The target is a 3-hydroxyacyl-[acyl-carrier-protein] dehydratase from Bacteroidota.

Target sequence: MSIAKDILPYIPQRPPFVMVQTLERSDDSGAATQFTVMEDNILVADGYLKEPGLVENIAQTAAARIGYICKQENKPVPVGFIGAVQQLKINRLPAVGEMLETSIHIKNQVFNATIVDGAITINGDVIASCEMRIFVAG

Starting minibinder sequence: GIDIEAKFVYKEPSDEAIELFKKIFKRILRRIKNGEIELDEGIKQFIKAYFALYTSRTAEELAELLGI

Folding the sequences together gives this model.
């Protein structure tokens, strides 16, 4: 059961740059989201969500976790940005119609930076993974 | 902590800025495909363009920030 069927309250991104749809899990160790690739998605080309869309999907999963915490504390959802992407591995690109199941795991938090391991699966098969450093504004 | 003074005011971009971003995105994809840039460099350029989009209001501002 999703803990949020509408992701928008928990992320700062707005259409057309929303790359997550539902929040499935959010806790101290990480978060998980789901996202179905739609044909009209701005980062889709030639029937596939392209590499930057996978990076954004992981980043927005991390953002949703932070946003969920902020909402529970009655604080505004912050703006964040990707500071680094390391060990990016892409086994394949997802086609329109496929549903991404994305998880992130918190490795470390230093000052205003959070370091996560992110992985995207489709039907149990890992299609992409990376380490990502997310900076939160302010 | 470097550049805490940087502005992180999230602005809703104009339709024109969004259209310019789409062209930039397609160009990055083409350059990766053609081997003109590596994937990692393409991702960095995408991240810069995405951030620039959300700190600009117009296509002109976006183009100036990205040096095009």

All structures and effects on binding described here are computed predictions, not measurements.

## Variant 1: F46K

F46K replaces a phenylalanine in the binder's second helix that rests against target L43, P52 and E56. Predicted binding is weaker than that of the starting design. The variant has no reliable bound position, probably because a charge suits the nonpolar L43 and P52 poorly, even with E56 nearby.

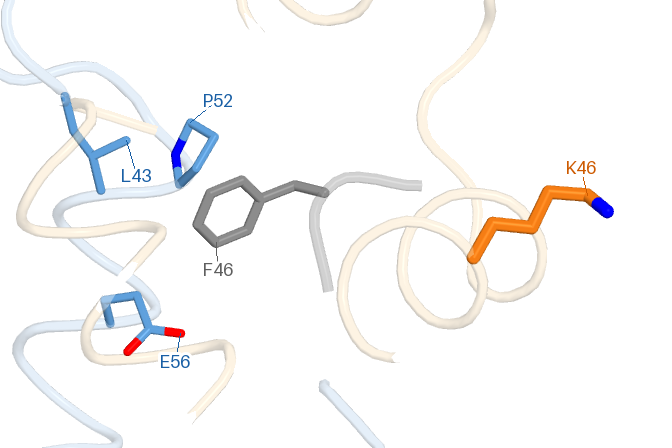
F46K laid onto the earlier pose, with the old side chain gray, the new one orange, and target L43, P52 and E56 blue. Dashes in these pictures mark polar contacts in a single prediction; the text counts only contacts that most of the models share.

## Variant 2: F25N

F25N removes a ring in the binder's first helix that covers target L43, K50 and P52. Predicted affinity goes down. No clear binding mode emerges; a small, polar asparagine likely cannot cover this patch.

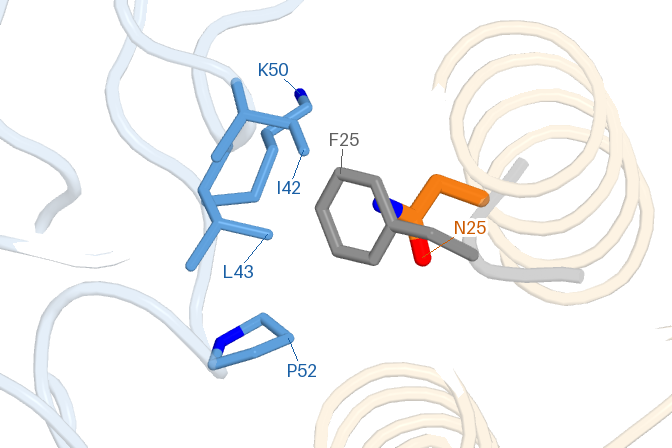
F25N beside target I42, L43, K50 and P52.

## Variant 3: K22F

Binder K22, in the first helix, leans on target I42. Under K22F, modelled affinity moves downward. The binder's placement becomes uncertain, so contacts cannot explain why a ring fares worse beside this hydrophobic neighbor.

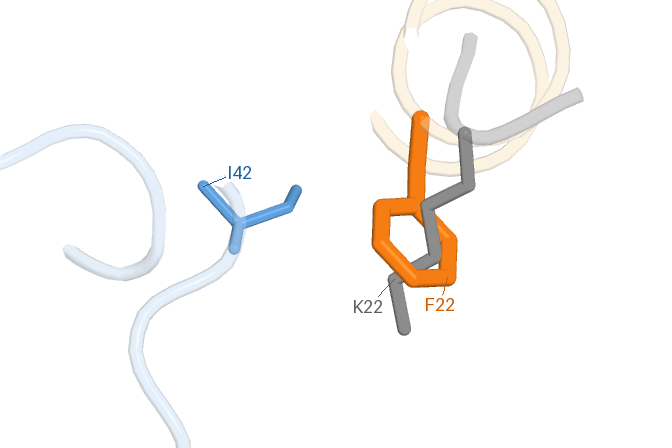
K22F beside target I42.

## Variant 4: F8A

F8A trims a binder loop residue that lies against target F81. Binding is predicted to be stronger than that of the starting design, and F8A is carried forward. Alanine only grazes target V79 and A137, which suggests that the larger ring hinders the loop's fit.

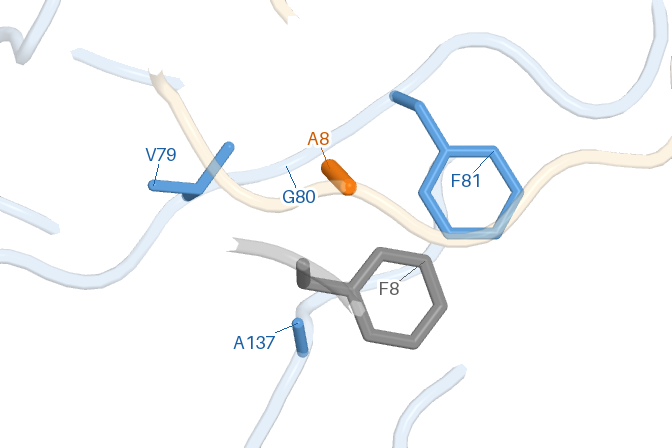
F8A with target V79, G80, F81 and A137.

## Variant 5: F21R

F21R puts arginine in the binder's first helix, where phenylalanine contacts target I42 and L43. Predicted affinity goes down sharply. No dependable complex results, plausibly because burying a charge against these aliphatic side chains is costly.

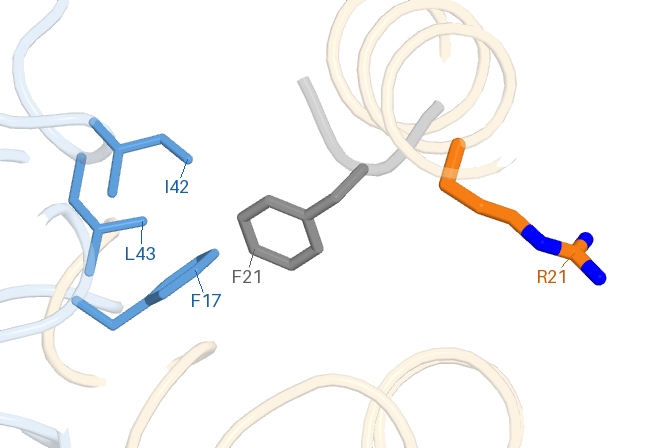
F21R laid onto the earlier pose, near target F17, I42 and L43.

## Variant 6: A6E and A8V

A6E and A8V alter two binder loop alanines: A6 brushes target F81, and A8 skims V79 and A137. Expected affinity hardly moves, and neither substitution is kept. Binder V8 settles against target V79, while E6 finds no lasting partner. The effects may be small, or they may cancel.

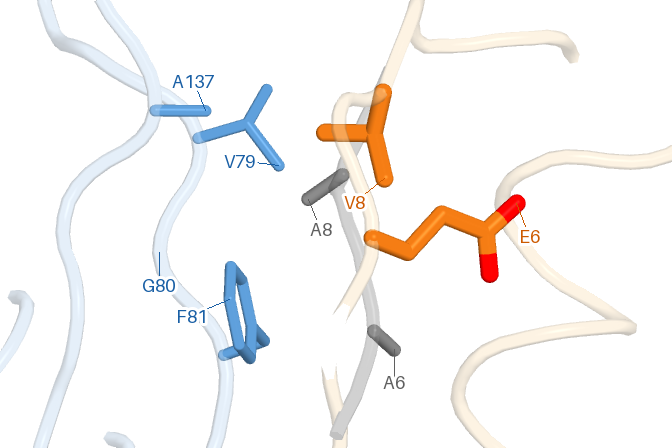
A6E and A8V with target V79, G80, F81 and A137.

## Variant 7: G1F and F25E

G1F changes the binder's first residue, which has no regular target contact, while F25E replaces the ring on target L43, K50 and P52. Computed binding is far weaker than that of the best design so far, and the binder cannot be placed reliably. Losing the ring is the likelier cause, given F25N, but G1F is not tested alone.

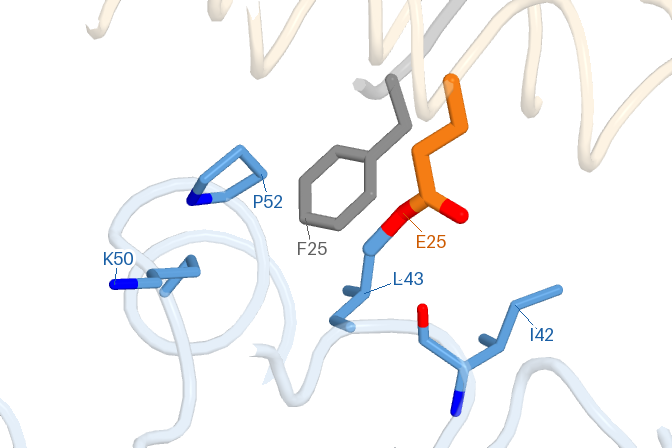
F25E beside target I42, L43, K50 and P52.

## Variant 8: Y10S

Y10S shortens a binder loop residue that sits on target P12. Predicted affinity goes down. Serine makes no persistent contact, and the binder shifts. Aromatic rings stack well on proline, so the tyrosine probably helps anchor this loop.

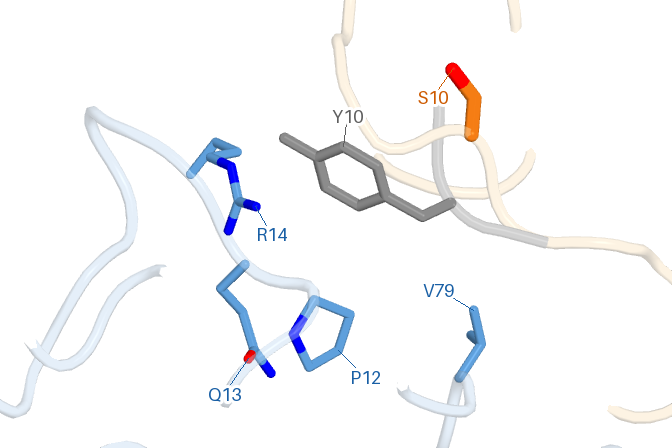
Y10S near target P12, Q13, R14 and V79.

## Variant 9: I4V

I4, in the binder's N-terminal strand, makes only glancing contact with target I82. Under I4V, modelled affinity is essentially unchanged, and isoleucine stays. Valine has no sustained contact, suggesting that the lost methyl group contributes little in this pose.

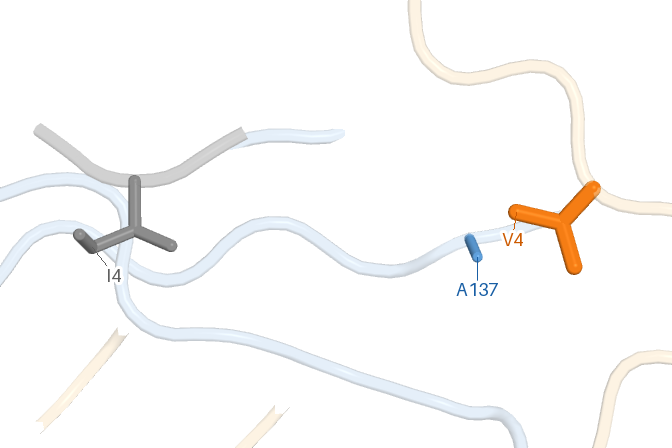
I4V near target A137, with the old binder laid onto the new pose.

## Variant 10: F25W

F25W enlarges the binder ring that meets target L43, K50 and P52. This variant is predicted to bind far more weakly than the best design so far. It has no well-defined bound position. Tryptophan may be too bulky, so aromatic character alone does not seem sufficient here.

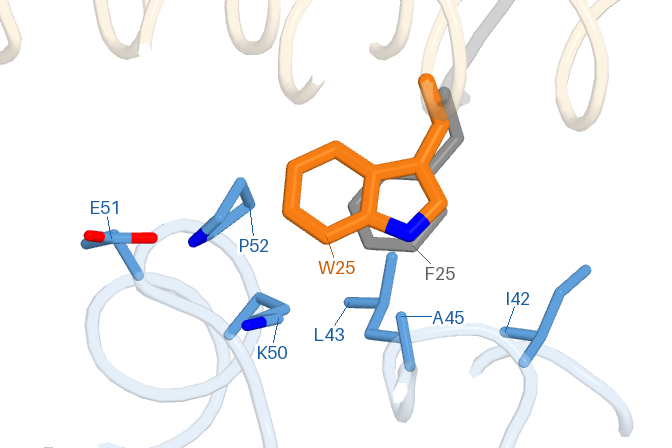
F25W among target I42, L43, A45, K50, E51 and P52.

## Variant 11: I43V

I43V takes a methyl group from a residue in the binder's second helix that touches target E51, P52 and V55. Predicted affinity drops steeply, and no convincing complex forms. Isoleucine's reach may matter, although the contacts do not explain so large an effect.

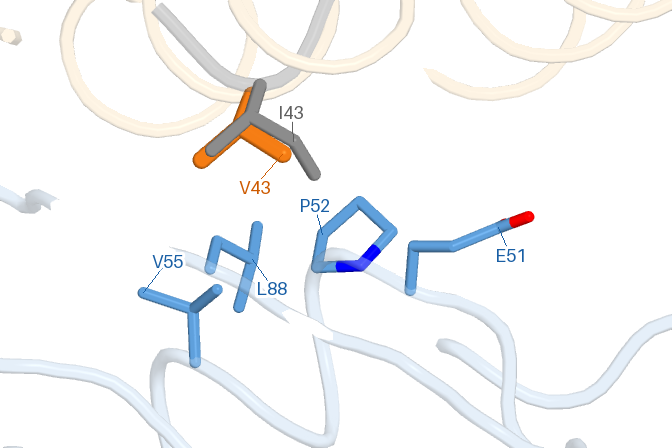
I43V with target E51, P52, V55 and L88.

## Variant 12: Y50N

Binder Y50, in the second helix, presses against target F17 and E56 and hydrogen-bonds to the F17 backbone. Under Y50N, computed affinity moves downward. The binding mode is left unresolved. Asparagine can form hydrogen bonds, but probably lacks the reach and surface to replace tyrosine.

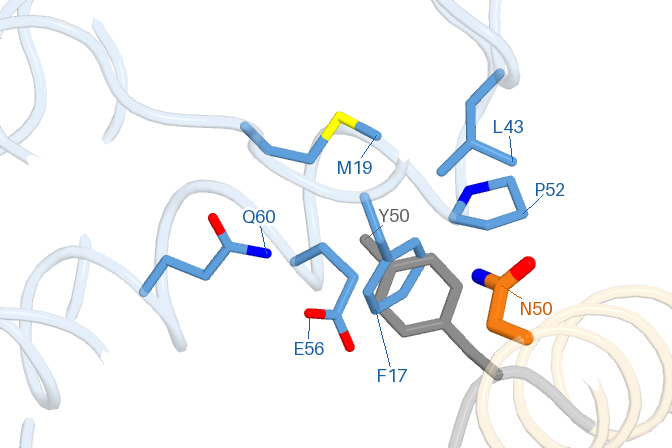
Y50N among target F17, M19, L43, P52, E56 and Q60.

## Variant 13: I18T and I47V

I18T alters a contact between the binder's first helix and target F17, and I47V one between its second helix and target I82. Predicted binding is weaker than that of the best design so far. Both new residues keep their partners. Smaller side chains may bury less nonpolar surface, but their effects cannot be separated.

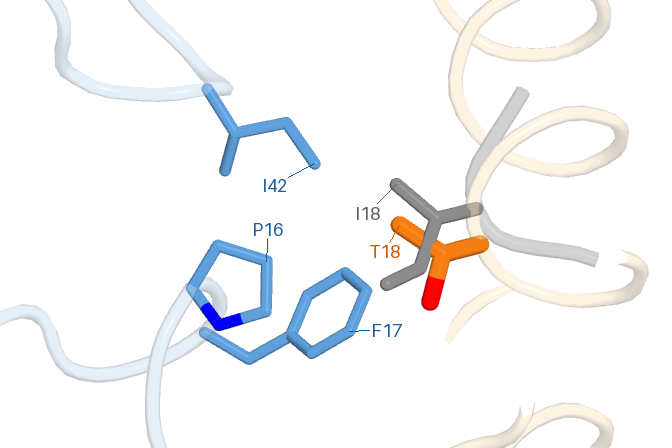
I18T beside target P16, F17 and I42.

## Variant 14: L53V and Y54R

L53V and Y54R change neighbors in the binder's second helix. Both originally touch target F17, and Y54 also meets target Q13. Predicted affinity goes up greatly, and both substitutions are carried forward.

Binder V53 stays on F17, while R54 forms a salt bridge with target E56. The binder repositions, and its strand gains hydrogen bonds to the target backbone, from I2 to Q87 and L88 and from D3 to Q87. Binder F25, L29 and L39 lose contact with target P52, K50 and E51, respectively. The charge pair and strand pairing plausibly outweigh these losses, though neither substitution can be credited alone.

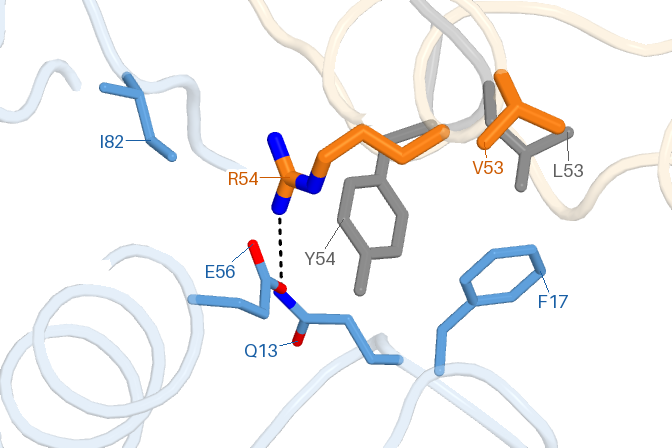
L53V and Y54R near target Q13, F17, E56 and I82, with the old binder laid onto the new pose.

## Variant 15: F46L

Binder F46 now lies against target K50 and P52. Under F46L, expected affinity moves upward, making this the best design so far. Leucine keeps the P52 contact, and binder F25 and L29 regain target P52 and K50, although a salt bridge from binder K33 to target D46 is lost. Unlike lysine, leucine keeps the site nonpolar, and its smaller size may let the first helix settle closer.

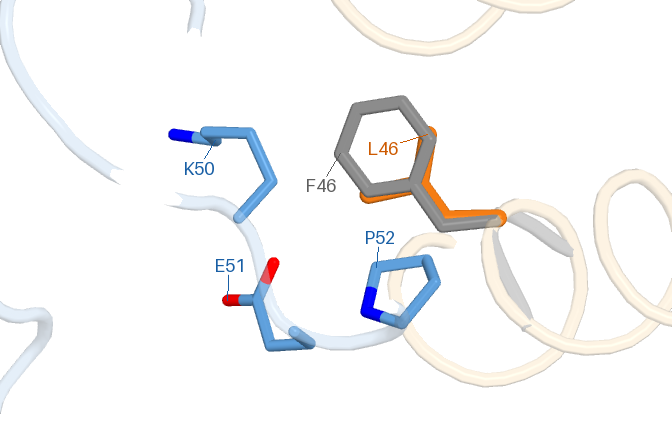
F46L beside target K50, E51 and P52.

## Variant 16: I47L

I47L moves the branch point of a binder side chain that now contacts target P52 and V55. Modelled binding is weaker than that of the best design so far. Leucine retains both partners, and binder D3 and R54 pick up target Q86 and I82, but binder F51 leaves target V85. The altered shape may disturb neighboring packing.

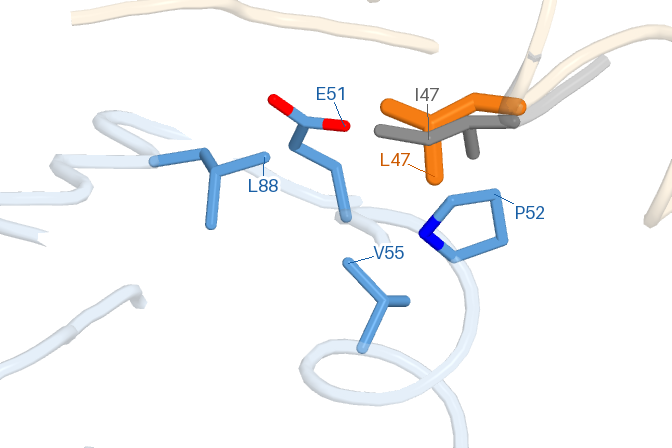
I47L with target E51, P52, V55 and L88.

## Variant 17: F21M

F21M swaps the binder ring on target I42 and L43 for a flexible chain. Predicted affinity goes down. Methionine holds only L43, and binder K22 and F25 lose target I42 and K50, although R54 gains target I82. A broad, rigid ring seems to seat the first helix better.

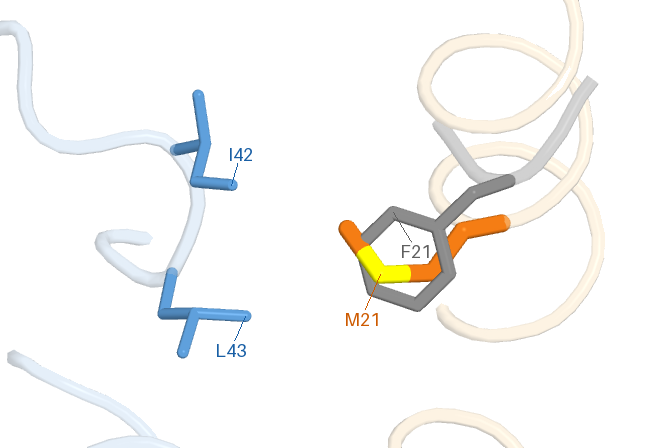
F21M beside target I42 and L43.

## Variant 18: F21A and L29A

In the binder's first helix, F21 covers target I42 and L43, and L29 meets target K50. Under F21A and L29A, computed affinity moves far downward. Neither alanine maintains a contact, binder F25 loses target K50 and P52, and binder F51 loses target V85. Removing both side chains apparently loosens the wider interface.

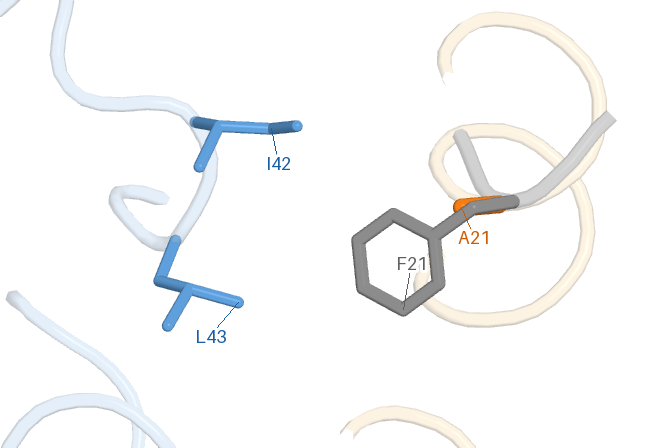
F21A beside target I42 and L43.

## Variant 19: I4T and I18F

I4T changes a binder strand residue whose backbone pairs with target V85, while I18F enlarges the side chain on target P16 and F17. Predicted binding is far weaker than that of the best design so far.

The old contacts persist, and binder T4, F18 and D3 add packing against target V85, I42 and Q86. However, binder A6, A8 and Y10 lose hydrogen bonds to the backbone of target G83, I82 and R14. Either substitution might displace the loop, at a cost that the added packing does not repay.

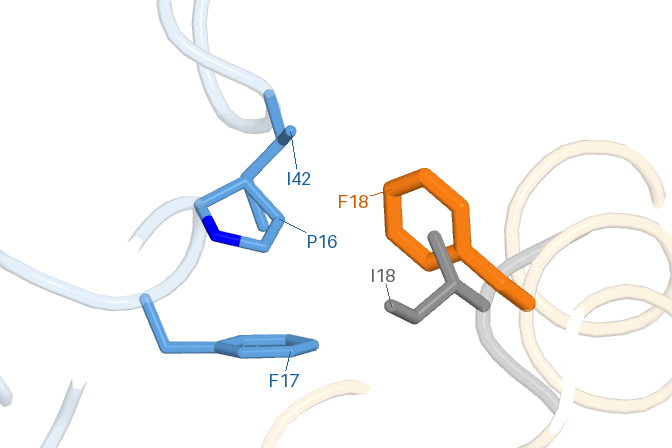
I18F beside target P16, F17 and I42.

## The final design

The best design overall is variant 15, which carries F8A, F46L, L53V and Y54R. It is predicted to bind far more strongly than the starting design, with a confidently modelled interface.

Final sequence: GIDIEAKAVYKEPSDEAIELFKKIFKRILRRIKNGEIELDEGIKQLIKAYFAVRTSRTAEELAELLGI

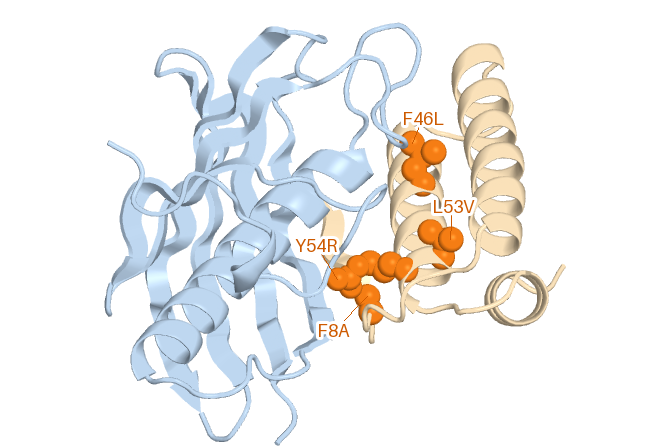
The final complex, with the target pale blue, the binder pale orange and the side chains that differ from the start as orange spheres.

## What this target wants from a binder

The predictions favor closely fitted nonpolar side chains over target I42, L43, P52 and V55: phenylalanine at binder positions 21 and 25, isoleucine at 43 and 47, and leucine at 46. Around target P12, F17 and E56, they favor binder Y10 and Y50, probably I18, and the pair V53 and R54, whose arginine complements E56. They also favor a small residue at binder position 8, and an N-terminal segment that hydrogen-bonds along the target strand from I82 to L88.

The changes to avoid, by these predictions, are charged or polar residues at binder positions 21, 25 and 46, shorter side chains at 10, 43 and 50, and extra bulk such as phenylalanine at 22 or tryptophan at 25.